User: The target is a 4-vinyl reductase 4VR domain-containing protein from Gemmatimonadota, or possibly one domain of it: MATSEAPELIGLAQRTLRDLRLRVAGASGGGPDALREAGYAGAGSLFDAFENWLSDRGSRKAEDLPIDEFSARAAEFFQAAGWGRVTFRSLHDALAVIDIEGCWEAQLHGEGERGCHLTTGTLAGFLGCLADYPVAVMEIECSVGGTARCRFLAGNADMLEHAYDRVSRGEQWESIGAGEF

The starting design is a 93-residue minibinder: DDDDDDDLREIRRELRRIMRKMRLKFELDRNSLIIYADDDDDEEKERFREAFRRIMRVFRRHPNFVVMMDGERVRDDGKRIKVLRINWLRRRR

Backbone model:
């Protein structure tokens, strides 16, 4: 079995990263954009780490996993990384919902910038590596205080527009995958 | 690179045209767009939805770009404002 170099990762305390994130988000001009871009920039290394993690456990490559197995393995990986409890669900061939309970980025102490921007960018890059195709990601719910979930939509642009349009008109997320696409 | 600059310029041109046609407050930069709409104004909400639809069609024509977004509602001087933040980057190899 061929091996690759170790992924470029370091461990950081969640509190350190939350503080840094808050300072960047509070900076004038484009804080949320910078956070999403930083998340995207690091996502390839994170995906490589996930593939190595799978390989160490004798698993198939991420792209060859059935969706339920992918979700279970990714949940383990992200929880071990301290990200939170991640669930991936497919609503349609080109549309997924990602829920994160206890997301490190949403656990603000007191006041803070809403939006899990680093996570949004990380998911876009991570899923883009998986799909070998650009994956758009939109955060549609953001928990404050850490008791509810953060929810993201991921997919191609047509699917995100369609899903967002229907929810904006009052449809439930759960019914979107059953409709015309 | 020349292709990158051309694509970004075309994206910005198309997005600016959409936002001006929809008559919504917006902020447009090199690779980011923020759209605002009065959440208590049904006409603005409908234009907001149409703007989003048209914007996503632009990105469908530019498949080498990754789109990242969030939406929220905020209060501004007693009004409820829908905010959509979009930014995009060329996909990394």
């Amino acid at each position: 079995m061929a091996t690759s170099e170790a992924p470029e990762l370091i461990g950081l305390a969640q509190r350190t990263l939350r503080d840094l994130r808050l300072r960047v988000a509070g900076a004038s001009g484009g804080g949320p954009d910078a956070l999403r871009e930083a998340g995207y920039a690091g996502a390839g290394s994170l995906f490589d780490a996930f593939e190595n993690w799978l390989s160490d456990r004798g698993s198939r490559k991420a792209e060859d996993l059935p969706i339920d197995e992918f979700s279970a393995r990714a949940a383990e990986f992200f929880q071990a990384a301290g990200w939170g409890r991640v669930t991936f669900r497919s609503l349609h061939d080109a549309l997924a919902v990602i829920d994160i309970e206890g997301c490190w980025e949403a656990q603000l102490h007191g006041e803070g910038e809403r939006g899990c921007h680093l996570t949004t960018g990380t998911l876009a890059g991570f899923l883009g590596c998986l799909a070998d195709y650009p994956v758009a990601v939109m955060e549609i719910e953001c928990s404050v205080g850490g008791t509810a979930r953060c929810r993201f939509l991921a997919g191609n642009a047509d699917m995100l527009e369609h899903a967002y349009d229907r929810v904006s008109r009052g449809e439930q997320w759960e019914s979107i995958g059953a409709g015309e696409f | 690179d020349d292709d990158d600059d051309d694509d970004l310029r075309e994206i910005r041109r198309e997005l600016r045209r959409i936002m001006r046609k929809m008559r919504l407050k917006f902020e447009l930069d090199r690779n980011s767009l923020i759209i605002y709409a009065d959440d208590d104004d049904d006409e603005e909400k409908e234009r907001f939805r149409e703007a989003f639809r048209r914007i996503m069609r632009v990105f469908r024509r530019h498949p080498n770009f990754v789109v990242m977004m969030d939406g929220e509602r905020v209060r501004d001087d007693g009004k409820r404002i829908k905010v959509l933040r979009i930014n995009w980057l060329r996909r990394r190899r």

What does the site look like?

Advisor: It includes a target strand, Ala136 to Glu139, and the loop leading into it. Around these lie target helices, one carrying Asp33, Arg36, Glu37 and Tyr40, another Thr120 and Ala124, and another Ala157, Glu161 and Tyr164. All structures and outcomes here come from computation, with no measured affinity behind them. Each mutant is compared with the parent, meaning the best design so far.

User: What happens with p.Met56Tyr in the binder's second helix, together with p.Gly71Asn in its third strand?

Advisor: The pair is predicted to be strongly deleterious. Tyr56 rests against target Ala157 and Glu161, as methionine did. Asn71 adds a backbone hydrogen bond to target Glu139 and contact with Tyr164. Elsewhere, binder Asp70 loses its hydrogen bond to target His117, and binder Arg91 trades its bonds to target Asp132 for one to the Ala131 backbone. Neither change can be blamed alone.

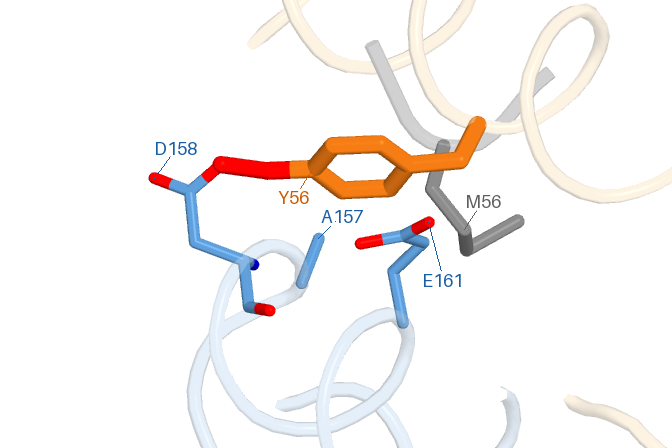
Binder p.Met56Tyr near target Ala157, Asp158 and Glu161, with the old side chain gray, the new one orange and target residues blue. Only one of the repeated predictions is pictured each time, with dashes for its possible hydrogen bonds; only those that persist from model to model count as bonds in the text.

User: And p.Met68Tyr, in the third strand?

Advisor: It is predicted to be severely damaging. Binder Met68 lies against target Arg36 and Ala124, whereas the mutant cannot be placed reliably on the target. A flexible methionine may fit between these helices where a rigid, wider ring cannot.

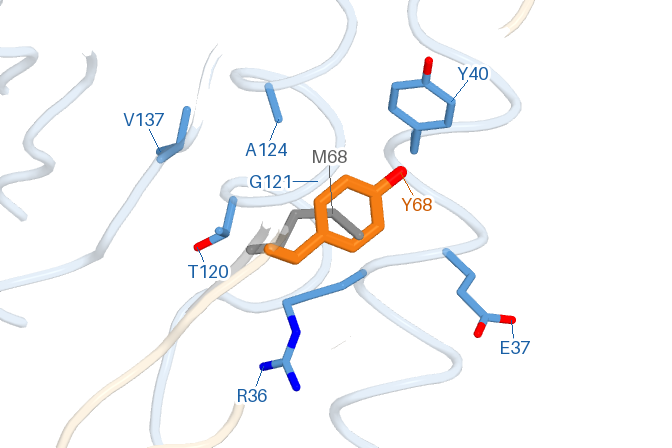
Binder p.Met68Tyr among target Arg36, Tyr40, Thr120 and Ala124.

User: What about p.Leu89Lys, in the fourth strand?

Advisor: This too is predicted to be strongly deleterious. Binder Leu89 touches target Glu37 and Tyr40, but lysine keeps only Tyr40 and forms no salt bridge with the glutamate. Binder Arg91 also loses a hydrogen bond. Despite some new packing elsewhere, this spot seems to prefer a branched, nonpolar side chain.

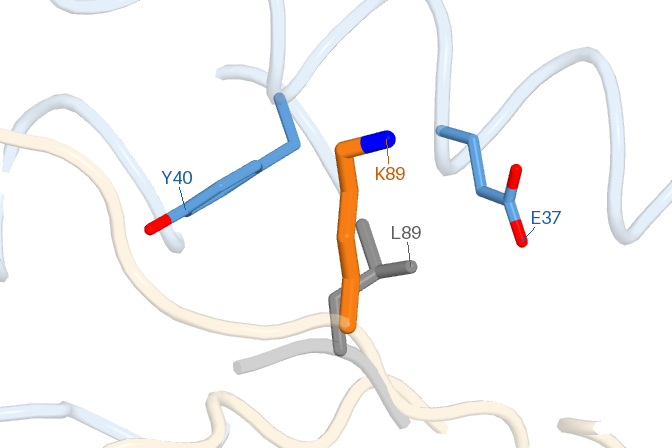
Binder p.Leu89Lys beside target Glu37 and Tyr40.

User: How does the loop change p.Asn31Met fare?

Advisor: It is predicted to be neutral and is not kept. Binder Asn31 hydrogen-bonds to target Glu37, while methionine finds no lasting partner. Binder Arg49 also leaves target Ser168, so both contacts appear dispensable.

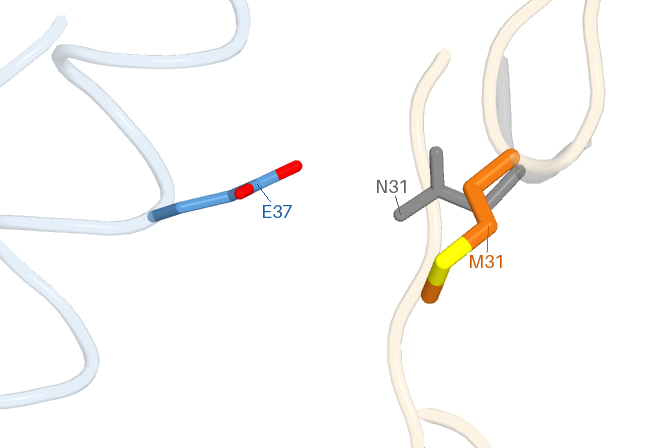
Binder p.Asn31Met with target Glu37.

User: What does p.Met69Tyr do in the third strand?

Advisor: The change is predicted to be highly damaging. Binder Met69 makes backbone hydrogen bonds with target Val137 and Glu139, pairing the strands, and lies against Met138. With tyrosine, no dependable arrangement of the complex emerges. Perhaps the ring cannot fit while the strands stay paired.

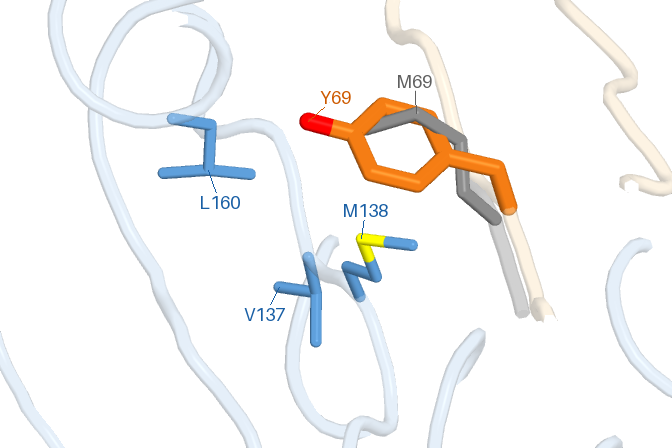
Binder p.Met69Tyr near target Val137, Met138 and Leu160.

User: And p.Phe52Tyr, in the second helix?

Advisor: It is predicted to be deleterious. Binder Phe52 leans on target Tyr164, whereas tyrosine contacts Glu161 instead. The added hydroxyl, which is costly to bury without a partner, may pull the ring away from its aromatic neighbor.

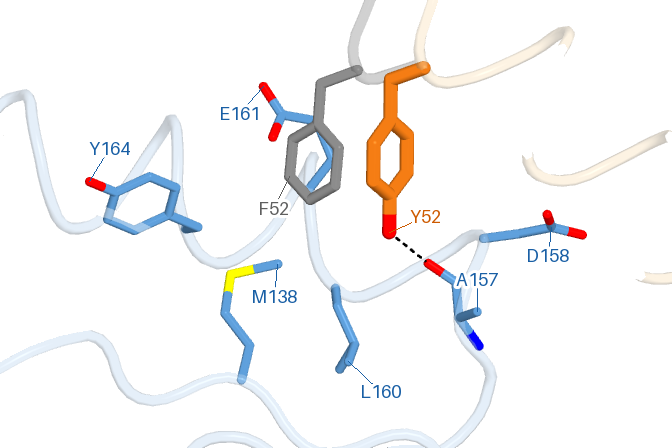
Binder p.Phe52Tyr among target Met138, Glu161 and Tyr164.

User: What comes of p.Asn87Gln, in the fourth strand?

Advisor: This mutant is predicted to be beneficial and replaces the starting design as the parent. Binder Asn87 already touches target Asp33 and hydrogen-bonds to Arg36. Glutamine retains both, adding a hydrogen bond to the Asp33 backbone and packing against Arg36. Its extra methylene probably brings the same neutral amide within better reach of the helix.

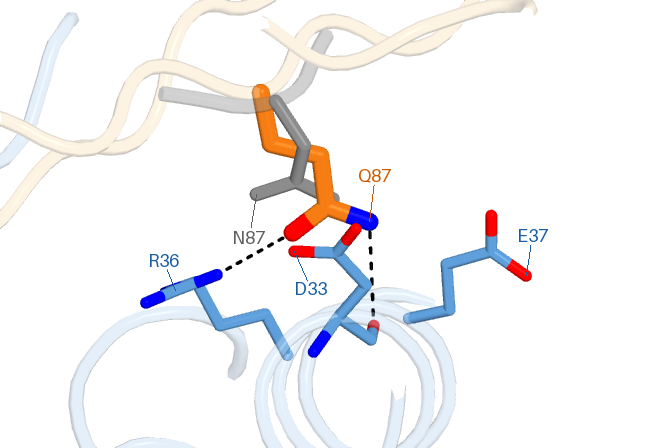
Binder p.Asn87Gln beside target Asp33, Arg36 and Glu37.

User: What if p.Asp70Gly in the third strand is combined with p.Arg91Gly in the terminal loop?

Advisor: Together they are predicted to be tolerated, without a gain, so the parent stays. Binder Asp70 gives up a salt bridge with target Arg36, and binder Arg91 its bonds to target Asp132 and its packing against Tyr133 and Pro134. The glycines only graze the target, while binder Phe52 gains target Met138. These salt bridges may be worth little, as is common where water competes for the charges.

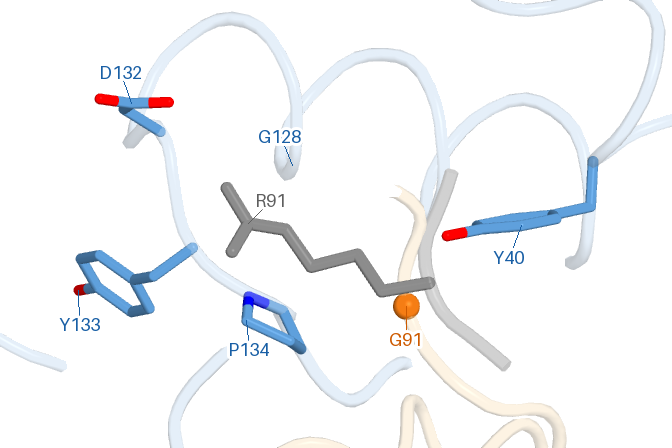
Binder p.Arg91Gly near target Tyr40, Asp132, Tyr133 and Pro134.

User: How about p.Phe52Ser with p.Met68Tyr?

Advisor: That combination is predicted to be severely deleterious. In the parent, binder Phe52 meets target Glu161 and Tyr164, and binder Met68 meets target Arg36 and Ala124. The mutant has no trustworthy placement. Tyr68 alone did the same earlier, so the serine's own effect is unknown.

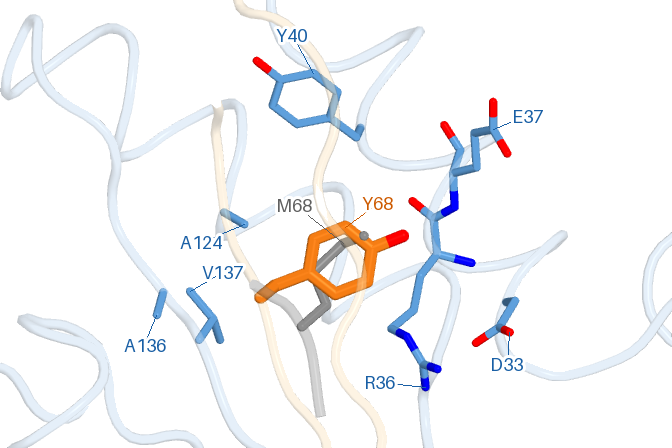
Binder p.Met68Tyr with target Asp33, Arg36, Tyr40 and Ala124.

User: What is the effect of p.Glu72Gln, in the third strand?

Advisor: It is predicted to be neutral and is set aside. Binder Glu72 sits near the like charge of target Glu113. Glutamine removes that pairing and hydrogen-bonds to the backbone of target Arg114. The contacts look more favorable, and do not explain the lack of gain.

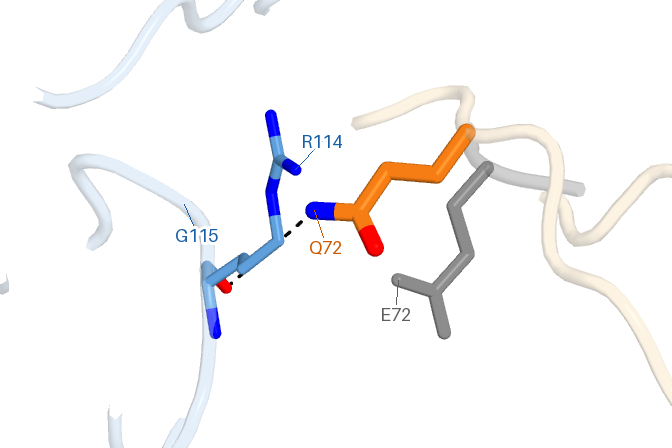
Binder p.Glu72Gln beside target Arg114 and Gly115.

User: And p.Arg53Leu, in the second helix?

Advisor: Leucine is predicted to be tolerated, though no better, and is not adopted. It loses the arginine's salt bridge to target Glu161 but lies against Glu161 and Asp165. Binder Arg57 now bridges to that glutamate, which may compensate.

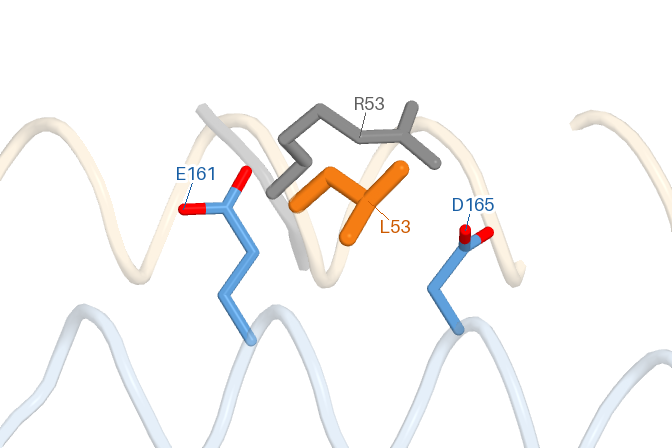
Binder p.Arg53Leu near target Glu161 and Asp165.

User: What about p.Met68Tyr with p.Arg91Leu?

Advisor: This pair is predicted to be strongly damaging. The parent has binder Met68 against target Arg36 and Ala124, and binder Arg91 on the target loop from Asp132 to Pro134. The mutant's position is too uncertain to assign contacts. Tyr68 is the likelier cause, given its effect alone.

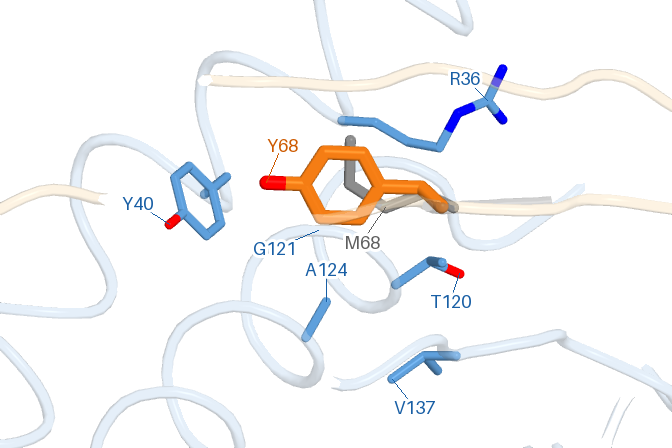
Binder p.Met68Tyr among target Arg36, Thr120, Ala124 and Val137.

User: How do p.Asp70Arg and p.Gly71Pro fare together in the third strand?

Advisor: They are predicted to be advantageous, and both join Gln87 in the new parent. Binder residue 70 switches its salt bridge from target Arg36 to Glu139 and also touches Gly115. Where binder Gly71 hardly reached the target, proline nestles against target Met138 and Tyr164. Binder Phe52 and Met68 gain target Met138 and Thr120, respectively, while binder Arg91 loses its bonds to target Asp132. Charge pairing, nonpolar contact and a stiffer backbone could all contribute, but the two changes cannot be credited separately.

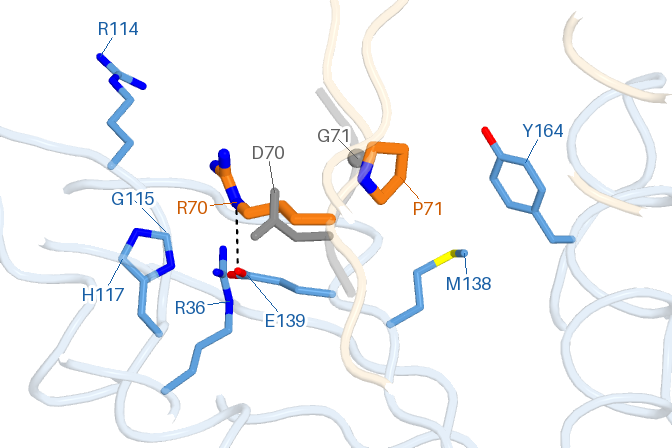
Binder p.Asp70Arg and p.Gly71Pro with target Arg36, Gly115, Met138, Glu139 and Tyr164.

User: What follows from p.Arg53Met with p.Arg70Ala?

Advisor: The mutant is predicted to be deleterious. Binder Met53 still touches target Glu161 but lacks the salt bridge to Asp165 that arginine makes in this parent. Binder Ala70 loses the bridge to target Glu139, and binder Pro71 slips off target Tyr164. New salt bridges from binder Arg49 and Arg57 do not rescue it. The earlier tolerance of leucine at 53 points toward Arg70 as the costlier loss, without proving it.

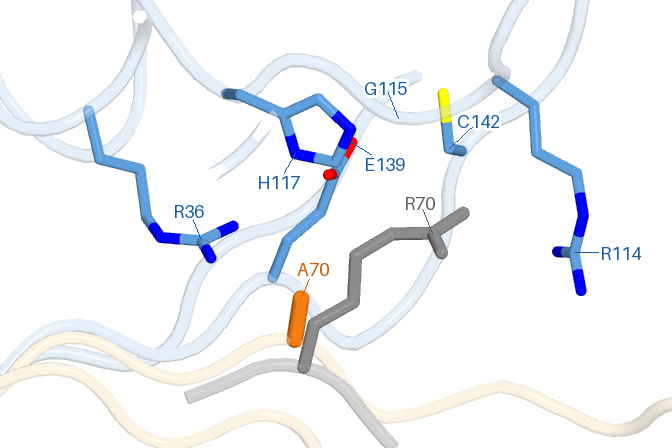
Binder p.Arg70Ala near target Arg36, Gly115, His117 and Glu139.

User: And p.Arg90Lys, in the fourth strand?

Advisor: It is predicted to be neutral, leaving the parent unchanged. Both side chains are positive and only brush target Tyr40, so the interface probably senses little difference.

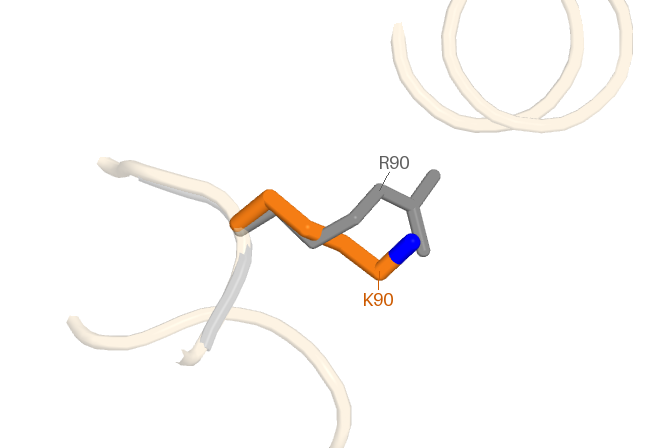
Binder p.Arg90Lys, with no target residue near enough to be drawn.

User: What does p.Val67Leu do in the third strand?

Advisor: The change is predicted to be tolerated, with no advantage, and is not kept. Leucine preserves the backbone hydrogen bond to target Val137 and adds contact with Ala136. This position may contribute mainly through its backbone.

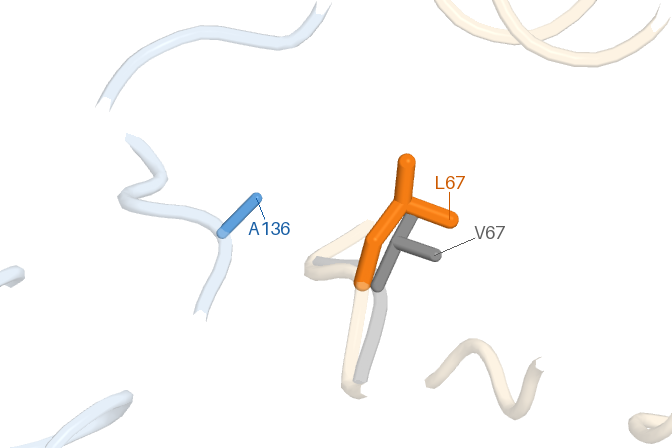
Binder p.Val67Leu beside target Ala136.

User: How about p.Gln87Arg?

Advisor: Arginine is predicted to be strongly deleterious. In this parent, binder Gln87 hydrogen-bonds to target Arg36, Glu37 and the Asp33 backbone. Arginine replaces that network with salt bridges to Asp33 and Glu37 and loses contact with Arg36. An amide can both donate and accept hydrogen bonds, which likely suits this patch of mixed charge better than a long cation does.

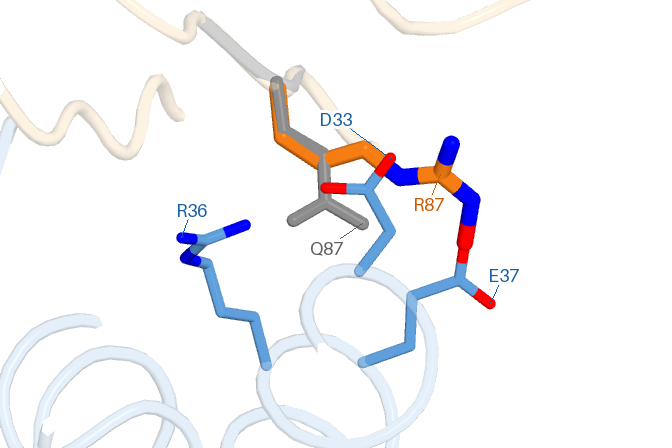
Binder p.Gln87Arg with target Asp33, Arg36 and Glu37.

User: And p.Val67Phe?

Advisor: It is predicted to be neutral, so valine stays. The backbone bond to target Val137 persists, and the ring reaches target Ala136 and Ala157. Binder Met56 loses its own contact with that Ala157, so one contact may simply replace another.

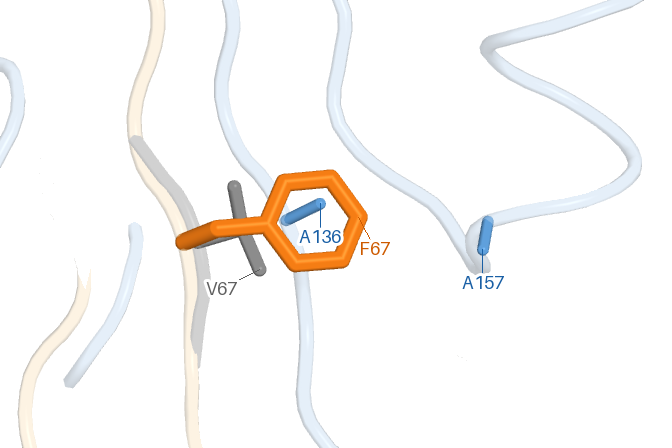
Binder p.Val67Phe near target Ala136 and Ala157.

User: Which design comes out best overall?

Advisor: The one carrying p.Asp70Arg, p.Gly71Pro and p.Asn87Gln. This set is predicted to be beneficial relative to the start, and the interface is modelled with confidence.

Its sequence is: DDDDDDDLREIRRELRRIMRKMRLKFELDRNSLIIYADDDDDEEKERFREAFRRIMRVFRRHPNFVVMMRPERVRDDGKRIKVLRIQWLRRRR

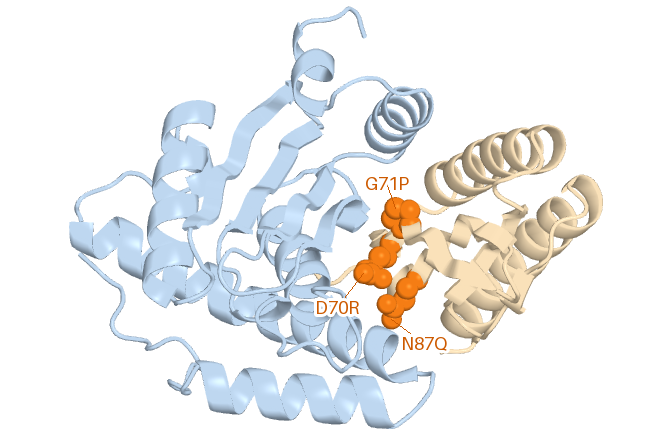
The whole final complex, with the target pale blue, the binder pale orange and side chains that differ from the start as orange spheres.

User: What does this target want from a binder?

Advisor: The predictions favor a binder strand that pairs with target Val137 and Glu139 through the backbone of binder residues 67 and 69, with flexible methionines at 68 and 69. Next to them, they favor Arg70 and Pro71 as a pair, the arginine facing target Glu139 and the proline against target Met138 and Tyr164. Binder Phe52 supplies a nonpolar ring to that same patch. Along the target helix from Asp33 to Tyr40, they favor glutamine's long, neutral amide at binder position 87 and a nonpolar leucine at 89.

In the binder, the predictions argue strongly against tyrosine at 68 or 69, arginine at 87 and lysine at 89, and less strongly against tyrosine at 52. The pairs Tyr56 with Asn71 and Met53 with Ala70 are also disfavored. Binder positions 31, 67, 72 and 90 accept the changes tried without improving, as do leucine at 53 and, in an earlier parent, glycines at 70 and 91 together. An added salt bridge or a larger side chain is therefore no guarantee of better predicted binding, which seems to depend more on shape and well-matched hydrogen bonds.